# Side-chain swaps in a minibinder for Ani s 5

Ani s 5 is an SXP/RAL-2 family protein and an allergen of the parasitic roundworm Anisakis.

Target sequence: MKTLIVAALFCTIGMALADDTPPPPPFLAGAPQDVVKAFFELLKKDETKTDPEIEKDLDAWVDTLGGDYKAKFETFKKEMKAKEAELAKAHEEAVAKMTPEAKKADAELSKIAEDDSLNGIQKAQKIQAIYKTLPQSVKDELEKGIGPAVPQ

The starting binder has 81 residues and four helices: MSEAIEALAGYRWLGPNPMRGILFAWLMQYLEENGLDTKREVLRAVKAMLDYYRDLMSDLLVAEFEALIEFLEREVEEEEQ

Co-folded model of the target and the binder:
């Protein structure tokens, strides 16, 4: 048994362990594929629901999974709220640099985006309707500071 | 504040997808766990997530990822000029 053969085996074994596949959401780390699929199917089913209704459905679904999934989901929700607060602060700083007209537009669009009585389709329709009425200079300012208002 | 947070802050509130908060939290945690922070690294991560999970996603969620990719592509191009 020669030293070169052993070294080649270690290099081969090390390379075979590399994996860059994107993980599922952290509260589903290590979950069976069927559980990951069920999560996305729930999101599809709930496309016409409001954000609070979706969160309620997710809480109920996670409760059915057993194990430590509930604890993982509660941790994920805490981290989600912390990240949303960081993004909200950064958004406020970007808006602070805008003209008064763009600030007013941001406030109107944000009011709709934050309206928990609306589902995603209703929000998209209302946001698009307002966006269409804005002067091009305001649209350009919003897109540079905040990004596009709608996917389409 | 990290470069990733700056890139995503300009996008966070004005989309049609009710699950945007979950999307950004998922993305942010993925970036942090893998030490990814530059705009180009964020762009690659979003593309990888979309490519891998696309068949499980709703059309609305796919559209949200595609819009974020288009936004990030502009941010990366501007930074690299």

The site spans several target helices and a proline-rich loop, Pro22 to Pro26. It mixes nonpolar residues, such as Phe40, Phe76 and Leu87, with charged ones, such as Glu47 and Lys83.

Every structure and binding outcome here is computed, with nothing measured. Each candidate swaps binder residues in the baseline, the best design so far.

## Leu56Val

What does a shorter, branched side chain do in helix 3?

Prediction: The swap is expected to hurt. Valine still meets target Lys37 and Phe40, but the binder moves, and its Tyr30 and Tyr53 each give up some contact with the proline-rich loop. Shorter reach may be responsible.

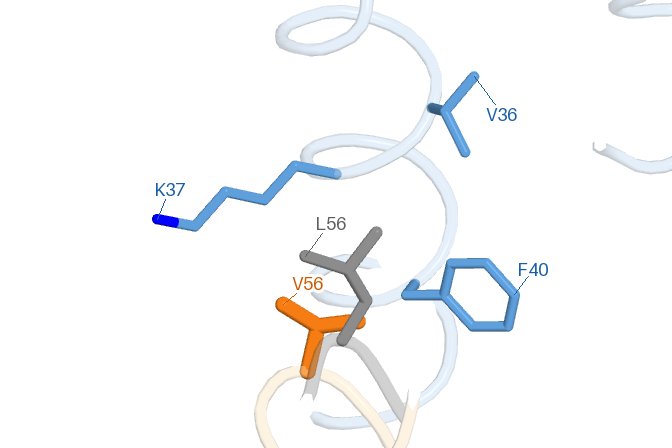
Leu56Val beside target Val36, Lys37 and Phe40, with the old side chain gray, the new one orange and target residues blue. The close-ups each come from a single predicted structure, whose polar contacts are dashed; the text goes by what most predictions agree on, which may be fewer bonds.

## Met19Leu/Met49Ile/Leu56Met

What if three nonpolar residues change shape, one in a loop and two in helix 3?

Prediction: This candidate is predicted to bind worse. Leu19 keeps target Leu43 but loses Ile54, Ile49 only grazes target Pro22, and Met56 retains leucine's partners. Thinner packing is a plausible cause, though no swap is isolated.

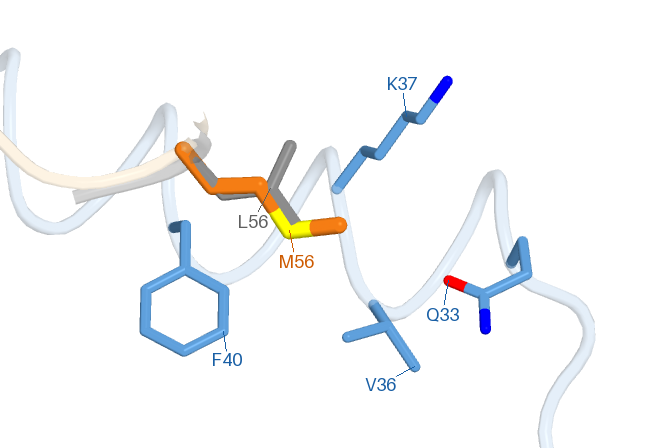
Leu56Met with target Gln33, Val36, Lys37 and Phe40.

## Gly15Met/Tyr52Trp

How do larger side chains fare in the first loop and helix 3?

Prediction: Little change is expected, and the baseline stays. Glycine hardly reaches the target, and methionine finds no lasting partner. Trp52 lies against target Thr21 and Pro22 as tyrosine does, so the added bulk seems to offer nothing new.

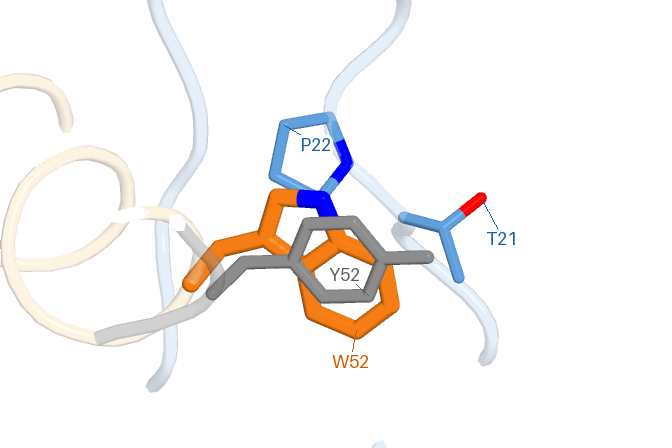
Tyr52Trp with target Thr21 and Pro22.

## Trp26Leu

What happens when leucine replaces the tryptophan in helix 2?

Prediction: Binding is predicted to be greatly impaired. Tryptophan covers target Pro24, Pro25 and Phe40 and hydrogen-bonds to the backbone of Pro23. Leucine keeps only Pro24 and Pro25, and the binder shifts. The indole ring probably matters for both its breadth and its NH donor.

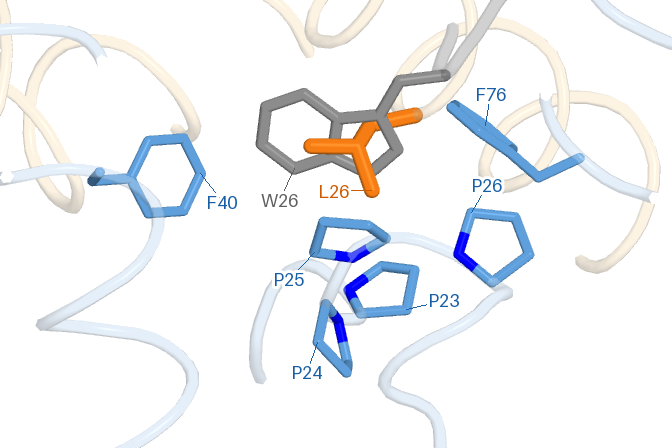
Trp26Leu with target Pro23 to Pro26, Phe40 and Phe76.

## Ile5Lys/Tyr53Ile

What comes of a lysine in helix 1 and an isoleucine in helix 3?

Prediction: The pair is expected to hurt badly. Tyr53 rests on target Pro22, Pro23, Pro24 and Phe40, with hydrogen bonds to the loop's backbone, and isoleucine keeps none of this. Position 5 goes from marginal contact to none, making the tyrosine's loss the likelier cause.

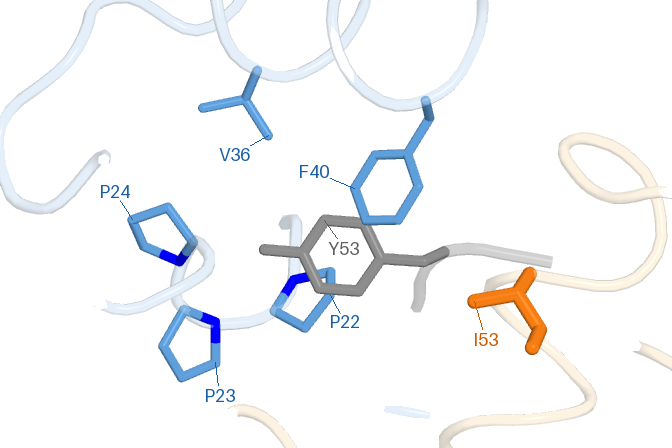
Tyr53Ile with target Pro22 to Pro24, Val36 and Phe40.

## Ser58Thr

How does an extra methyl group affect the loop after helix 3?

Prediction: Predicted binding stays about level, so serine remains. Threonine keeps target Lys44 and trades serine's hydrogen bond with Glu47 for simple contact. A new backbone hydrogen bond from binder Asp55 to target Lys44 may compensate.

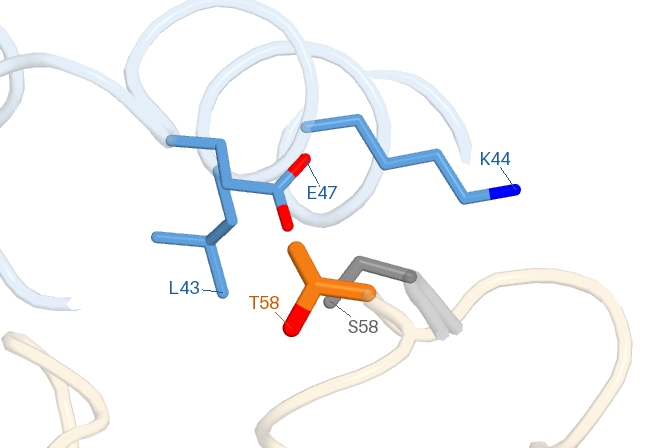
Ser58Thr with target Leu43, Lys44 and Glu47.

## Leu56Met/Leu60Arg

What about methionine in helix 3 with arginine in helix 4?

Prediction: Together they are predicted to improve binding, and both enter the baseline. Met56 adds target Val36 to Lys37 and Phe40. Arg60 keeps target Glu47, reaches Ile121 and hydrogen-bonds to the Gly120 backbone. A positive charge plausibly suits the glutamate better than leucine does, but Met56 also appears in an earlier losing candidate, and neither swap is tested alone.

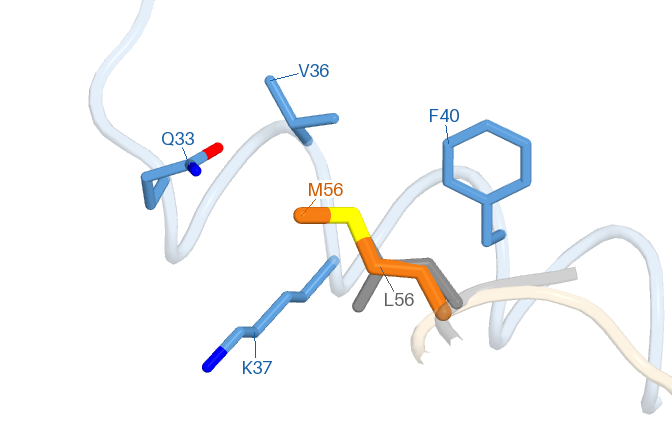
Leu56Met near target Gln33, Val36, Lys37 and Phe40.

## Pro16Ala

What follows when a proline in the first loop becomes alanine?

Prediction: No real difference is expected, and proline stays. In this baseline it only skims the target, and alanine merely brushes target Lys123, so there appears to be little contact to lose.

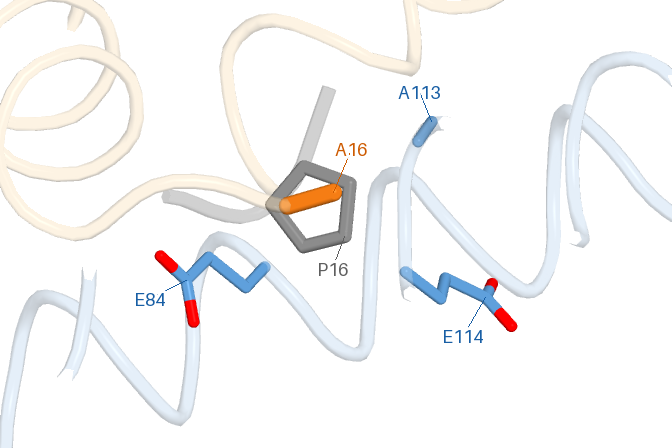
Pro16Ala with target Glu84, Ala113 and Glu114.

## Gly10Lys

What does lysine do in place of a glycine in helix 1?

Prediction: This swap is expected to help, and it joins the baseline. Glycine has no stable partner, whereas lysine forms a salt bridge with target Glu143. The binder resettles, its Arg12 pairing with target Asp51 and its Glu6 meeting Ile146. Charge matching is a likely reason, and lysine also suits a helix better than glycine.

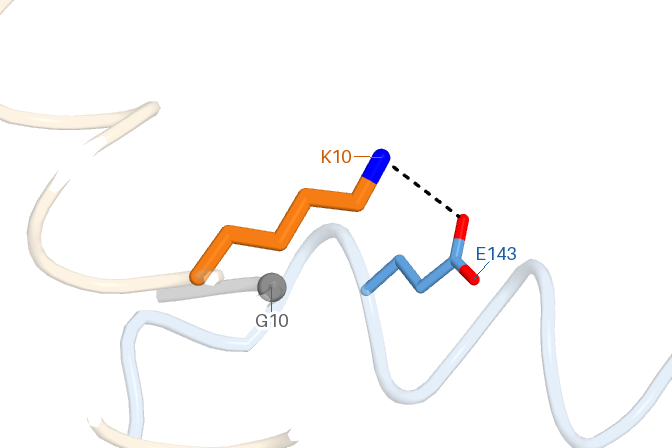
Gly10Lys with target Glu143, the old binder overlaid on the new pose.

## Ile22Val/Gln29Phe/Met49Ile

How does the binder respond to two swaps in helix 2 and one in helix 3?

Prediction: The candidate is predicted to bind better and becomes the baseline. Val22 keeps target Phe27, Phe39, Leu58 and Phe76, while Ile49 keeps Pro22. Phe29 gives up glutamine's hydrogen bond to the target Phe76 backbone but extends from Pro26 and Phe76 to Glu79 and Lys83. That wider coverage may outweigh binder Tyr53 letting go of target Pro23, though the credit cannot be divided.

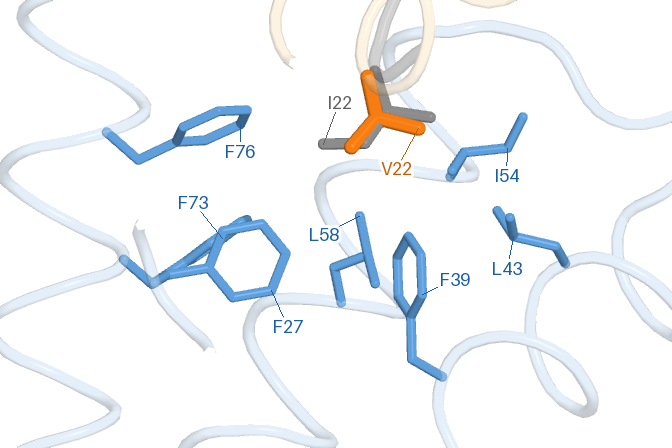
Ile22Val among target Phe27, Phe39, Leu58, Phe76 and their neighbors.

## Lys10Gly/Leu23Gln

What if glycine returns to helix 1 while helix 2 takes a glutamine?

Prediction: A large drop in binding is predicted. The salt bridge to target Glu143 disappears, and the binder moves. Gln23 loses leucine's faint contact with target Leu43, and binder Arg20 no longer hydrogen-bonds to that residue's backbone. The result fits a useful Lys10, but glutamine may contribute too.

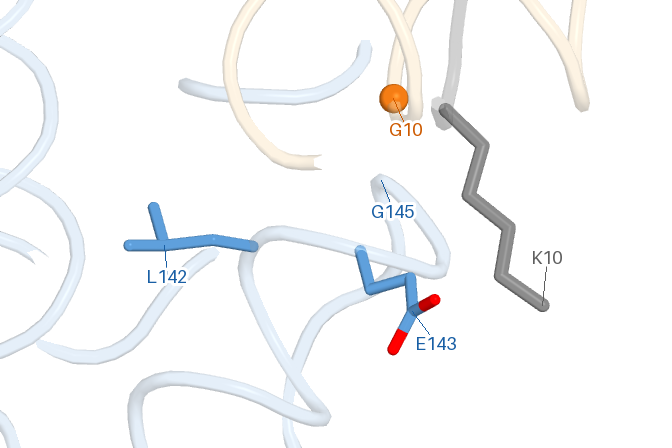
Lys10Gly with target Leu142, Glu143 and Gly145, the old binder overlaid on the new pose.

## Leu14Ile/Arg20His/Leu61Met

What do swaps in helix 1, the first loop and helix 4 do together?

Prediction: They are expected to hurt considerably. Ile14 keeps target Glu143 but loses Tyr131 and Leu142. His20 lacks arginine's hydrogen bond to the target Leu43 backbone and its contact with Ile54. Met61 adds target Leu43 and Lys44 to Phe40, apparently too little to offset these losses and the broken salt bridges of binder Lys10 and Arg12.

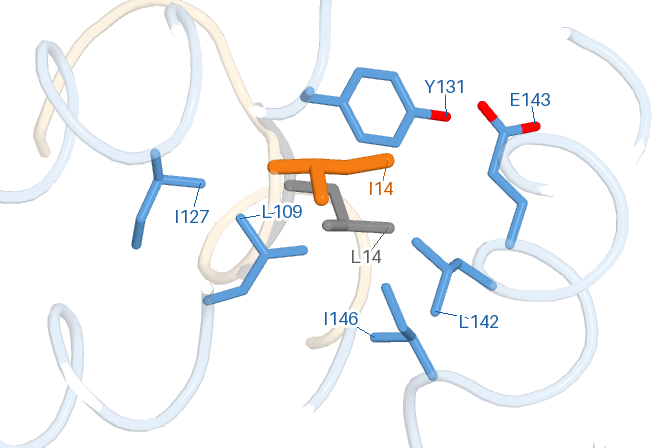
Leu14Ile with target Tyr131, Leu142, Glu143 and nearby residues.

## Pro16Ala

How does this loop swap play out on the present baseline?

Prediction: This time the design is predicted to bind far worse. Proline now rests against target Gln128, while alanine makes only glancing contacts. The binder shifts and its Lys10 loses the salt bridge to target Glu143. Proline's rigid ring may support the newer arrangement, so an earlier neutral result need not carry over.

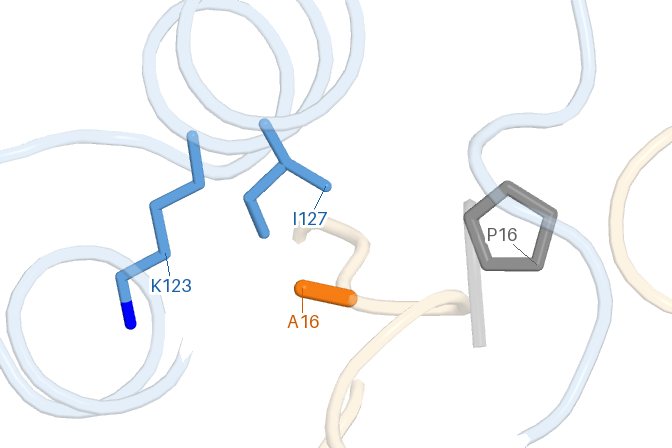
Pro16Ala with target Lys123 and Ile127, the old binder overlaid on the new pose.

## Leu14Phe/Pro16Tyr/Tyr52Ile

What happens when positions 14 and 16 become aromatic and position 52 loses its ring?

Prediction: The combination is predicted to impair binding severely. Phe14 leaves target Tyr131 and Glu143 for a patch that includes His91. Tyr16 leaves target Gln128 and hydrogen-bonds to Asp106, while Ile52 keeps Thr21 and Pro22. Binder Lys10 and Arg12 both lose their salt bridges, suggesting that the rings displace helix 1.

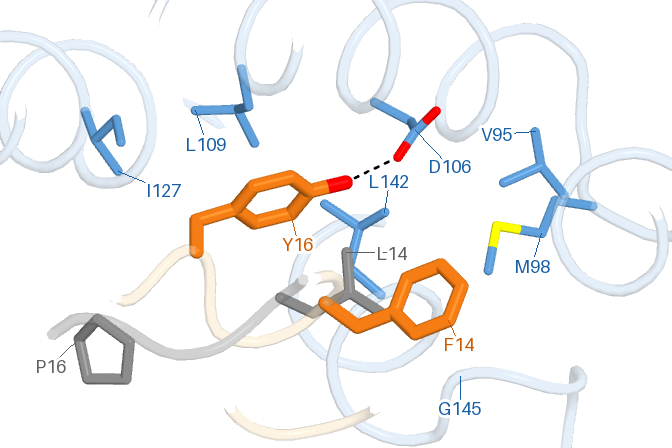
Leu14Phe and Pro16Tyr with target Asp106, Leu109, Ile127, Leu142 and neighbors, the old binder overlaid on the new pose.

## Met28Asp

What does a negative charge do at this helix 2 position?

Prediction: Much weaker binding is expected. Methionine lies along target Lys83, and aspartate does form a salt bridge with it. Yet the binder moves, and helix 1 loses contacts with target Glu143 and Ile146. The local contacts do not explain this, although aspartate favors helices poorly and binder Glu32 already pairs with that lysine.

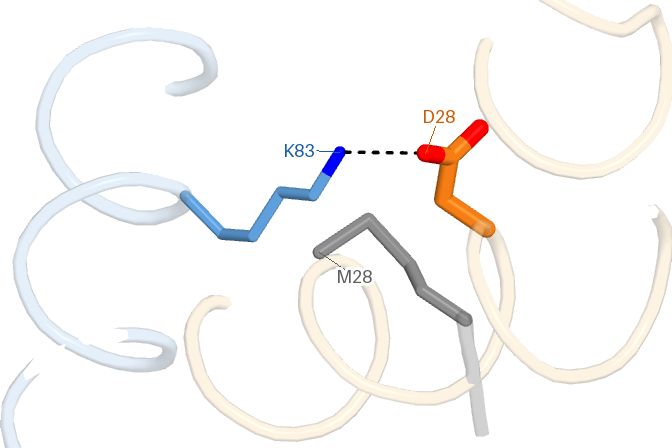
Met28Asp with target Lys83, the old binder overlaid on the new pose.

## Trp13Glu/Gly15Asn/Phe29Gln

How do polar residues fare in helix 1, the first loop and helix 2?

Prediction: This candidate is predicted to bind worse. Trp13 spans target His91, Leu109, Ser110, Ala113, Gly147 and Pro148, whereas glutamate meets only His91 and Ile146. Position 15 stays peripheral. Gln29 regains its hydrogen bond to the target Phe76 backbone but loses Lys83. Reduced aromatic coverage is a plausible shared cause.

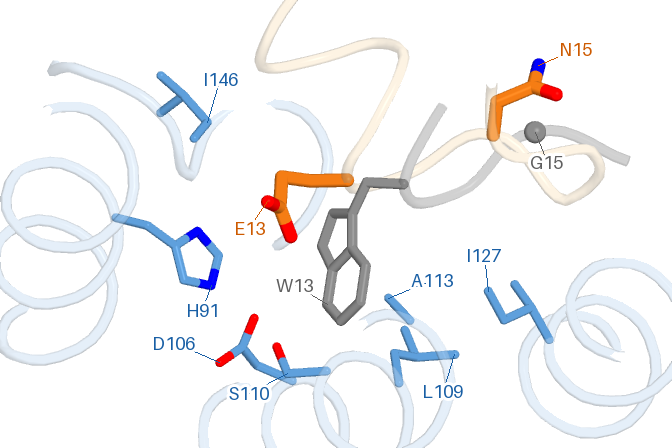
Trp13Glu and Gly15Asn with target His91, Leu109, Ser110, Ala113, Ile127 and Ile146.

## Met28Ile

What does a branched nonpolar residue do at position 28?

Prediction: Binding is expected to be essentially unchanged, and methionine stays. Isoleucine lies against target Lys83 just as methionine does. Taken with the aspartate result, this suggests that the position suits a nonpolar side chain beside the lysine's hydrocarbon stem.

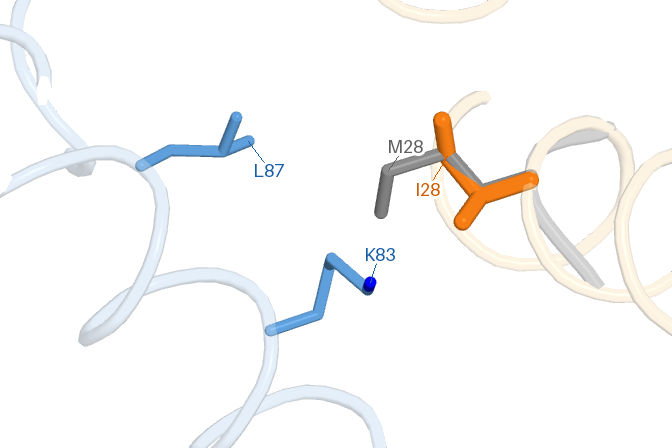
Met28Ile with target Lys83 and Leu87.

## The resulting design

The best design carries Gly10Lys/Ile22Val/Gln29Phe/Met49Ile/Leu56Met/Leu60Arg. It is predicted to bind far better than the starting binder, with a confidently modelled interface.

Final sequence: MSEAIEALAKYRWLGPNPMRGVLFAWLMFYLEENGLDTKREVLRAVKAILDYYRDMMSDRLVAEFEALIEFLEREVEEEEQ

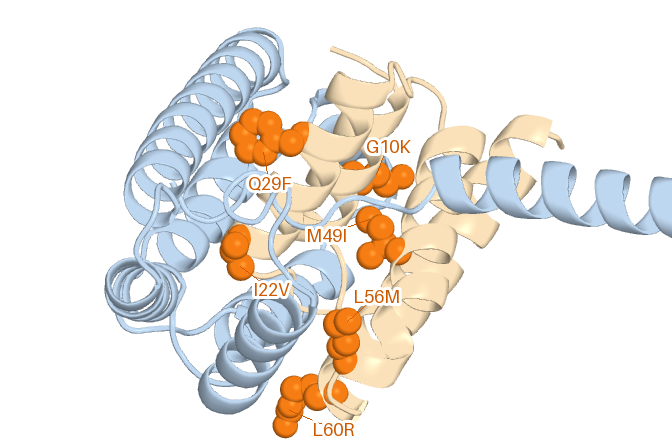
The final complex, with the target pale blue, the binder pale orange and side chains that differ from the start as orange spheres.

## What the target wants from a binder

The predictions favor aromatic side chains that can also hydrogen-bond to the backbone of the target's proline-rich loop. Binder Trp26 and Tyr53 do this while also covering target Phe40, and the evidence is most direct for Trp26. Nonpolar packing extends through binder Val22 and Phe29 at target Phe76, Met56 at Val36 and Phe40, Trp13 at His91 and Leu109, and Leu14 at Tyr131 and Leu142. Support for these comes mainly from contacts and combined swaps.

The predictions also favor long, positive side chains facing the target's acidic residues. Binder Lys10 at target Glu143 is the clearest case, while in the final model Arg12 pairs with Asp51 and Arg60 with Glu47. Binder position 16 prefers proline in this arrangement, and position 28 accepts methionine or isoleucine.

They argue against aliphatic replacements for binder Trp26 or Tyr53, valine at 56, aspartate at 28, and changes around positions 14 to 20 that disturb helix 1's salt bridges. A new contact is expected to help only when its benefit outweighs what the rest of the interface gives up.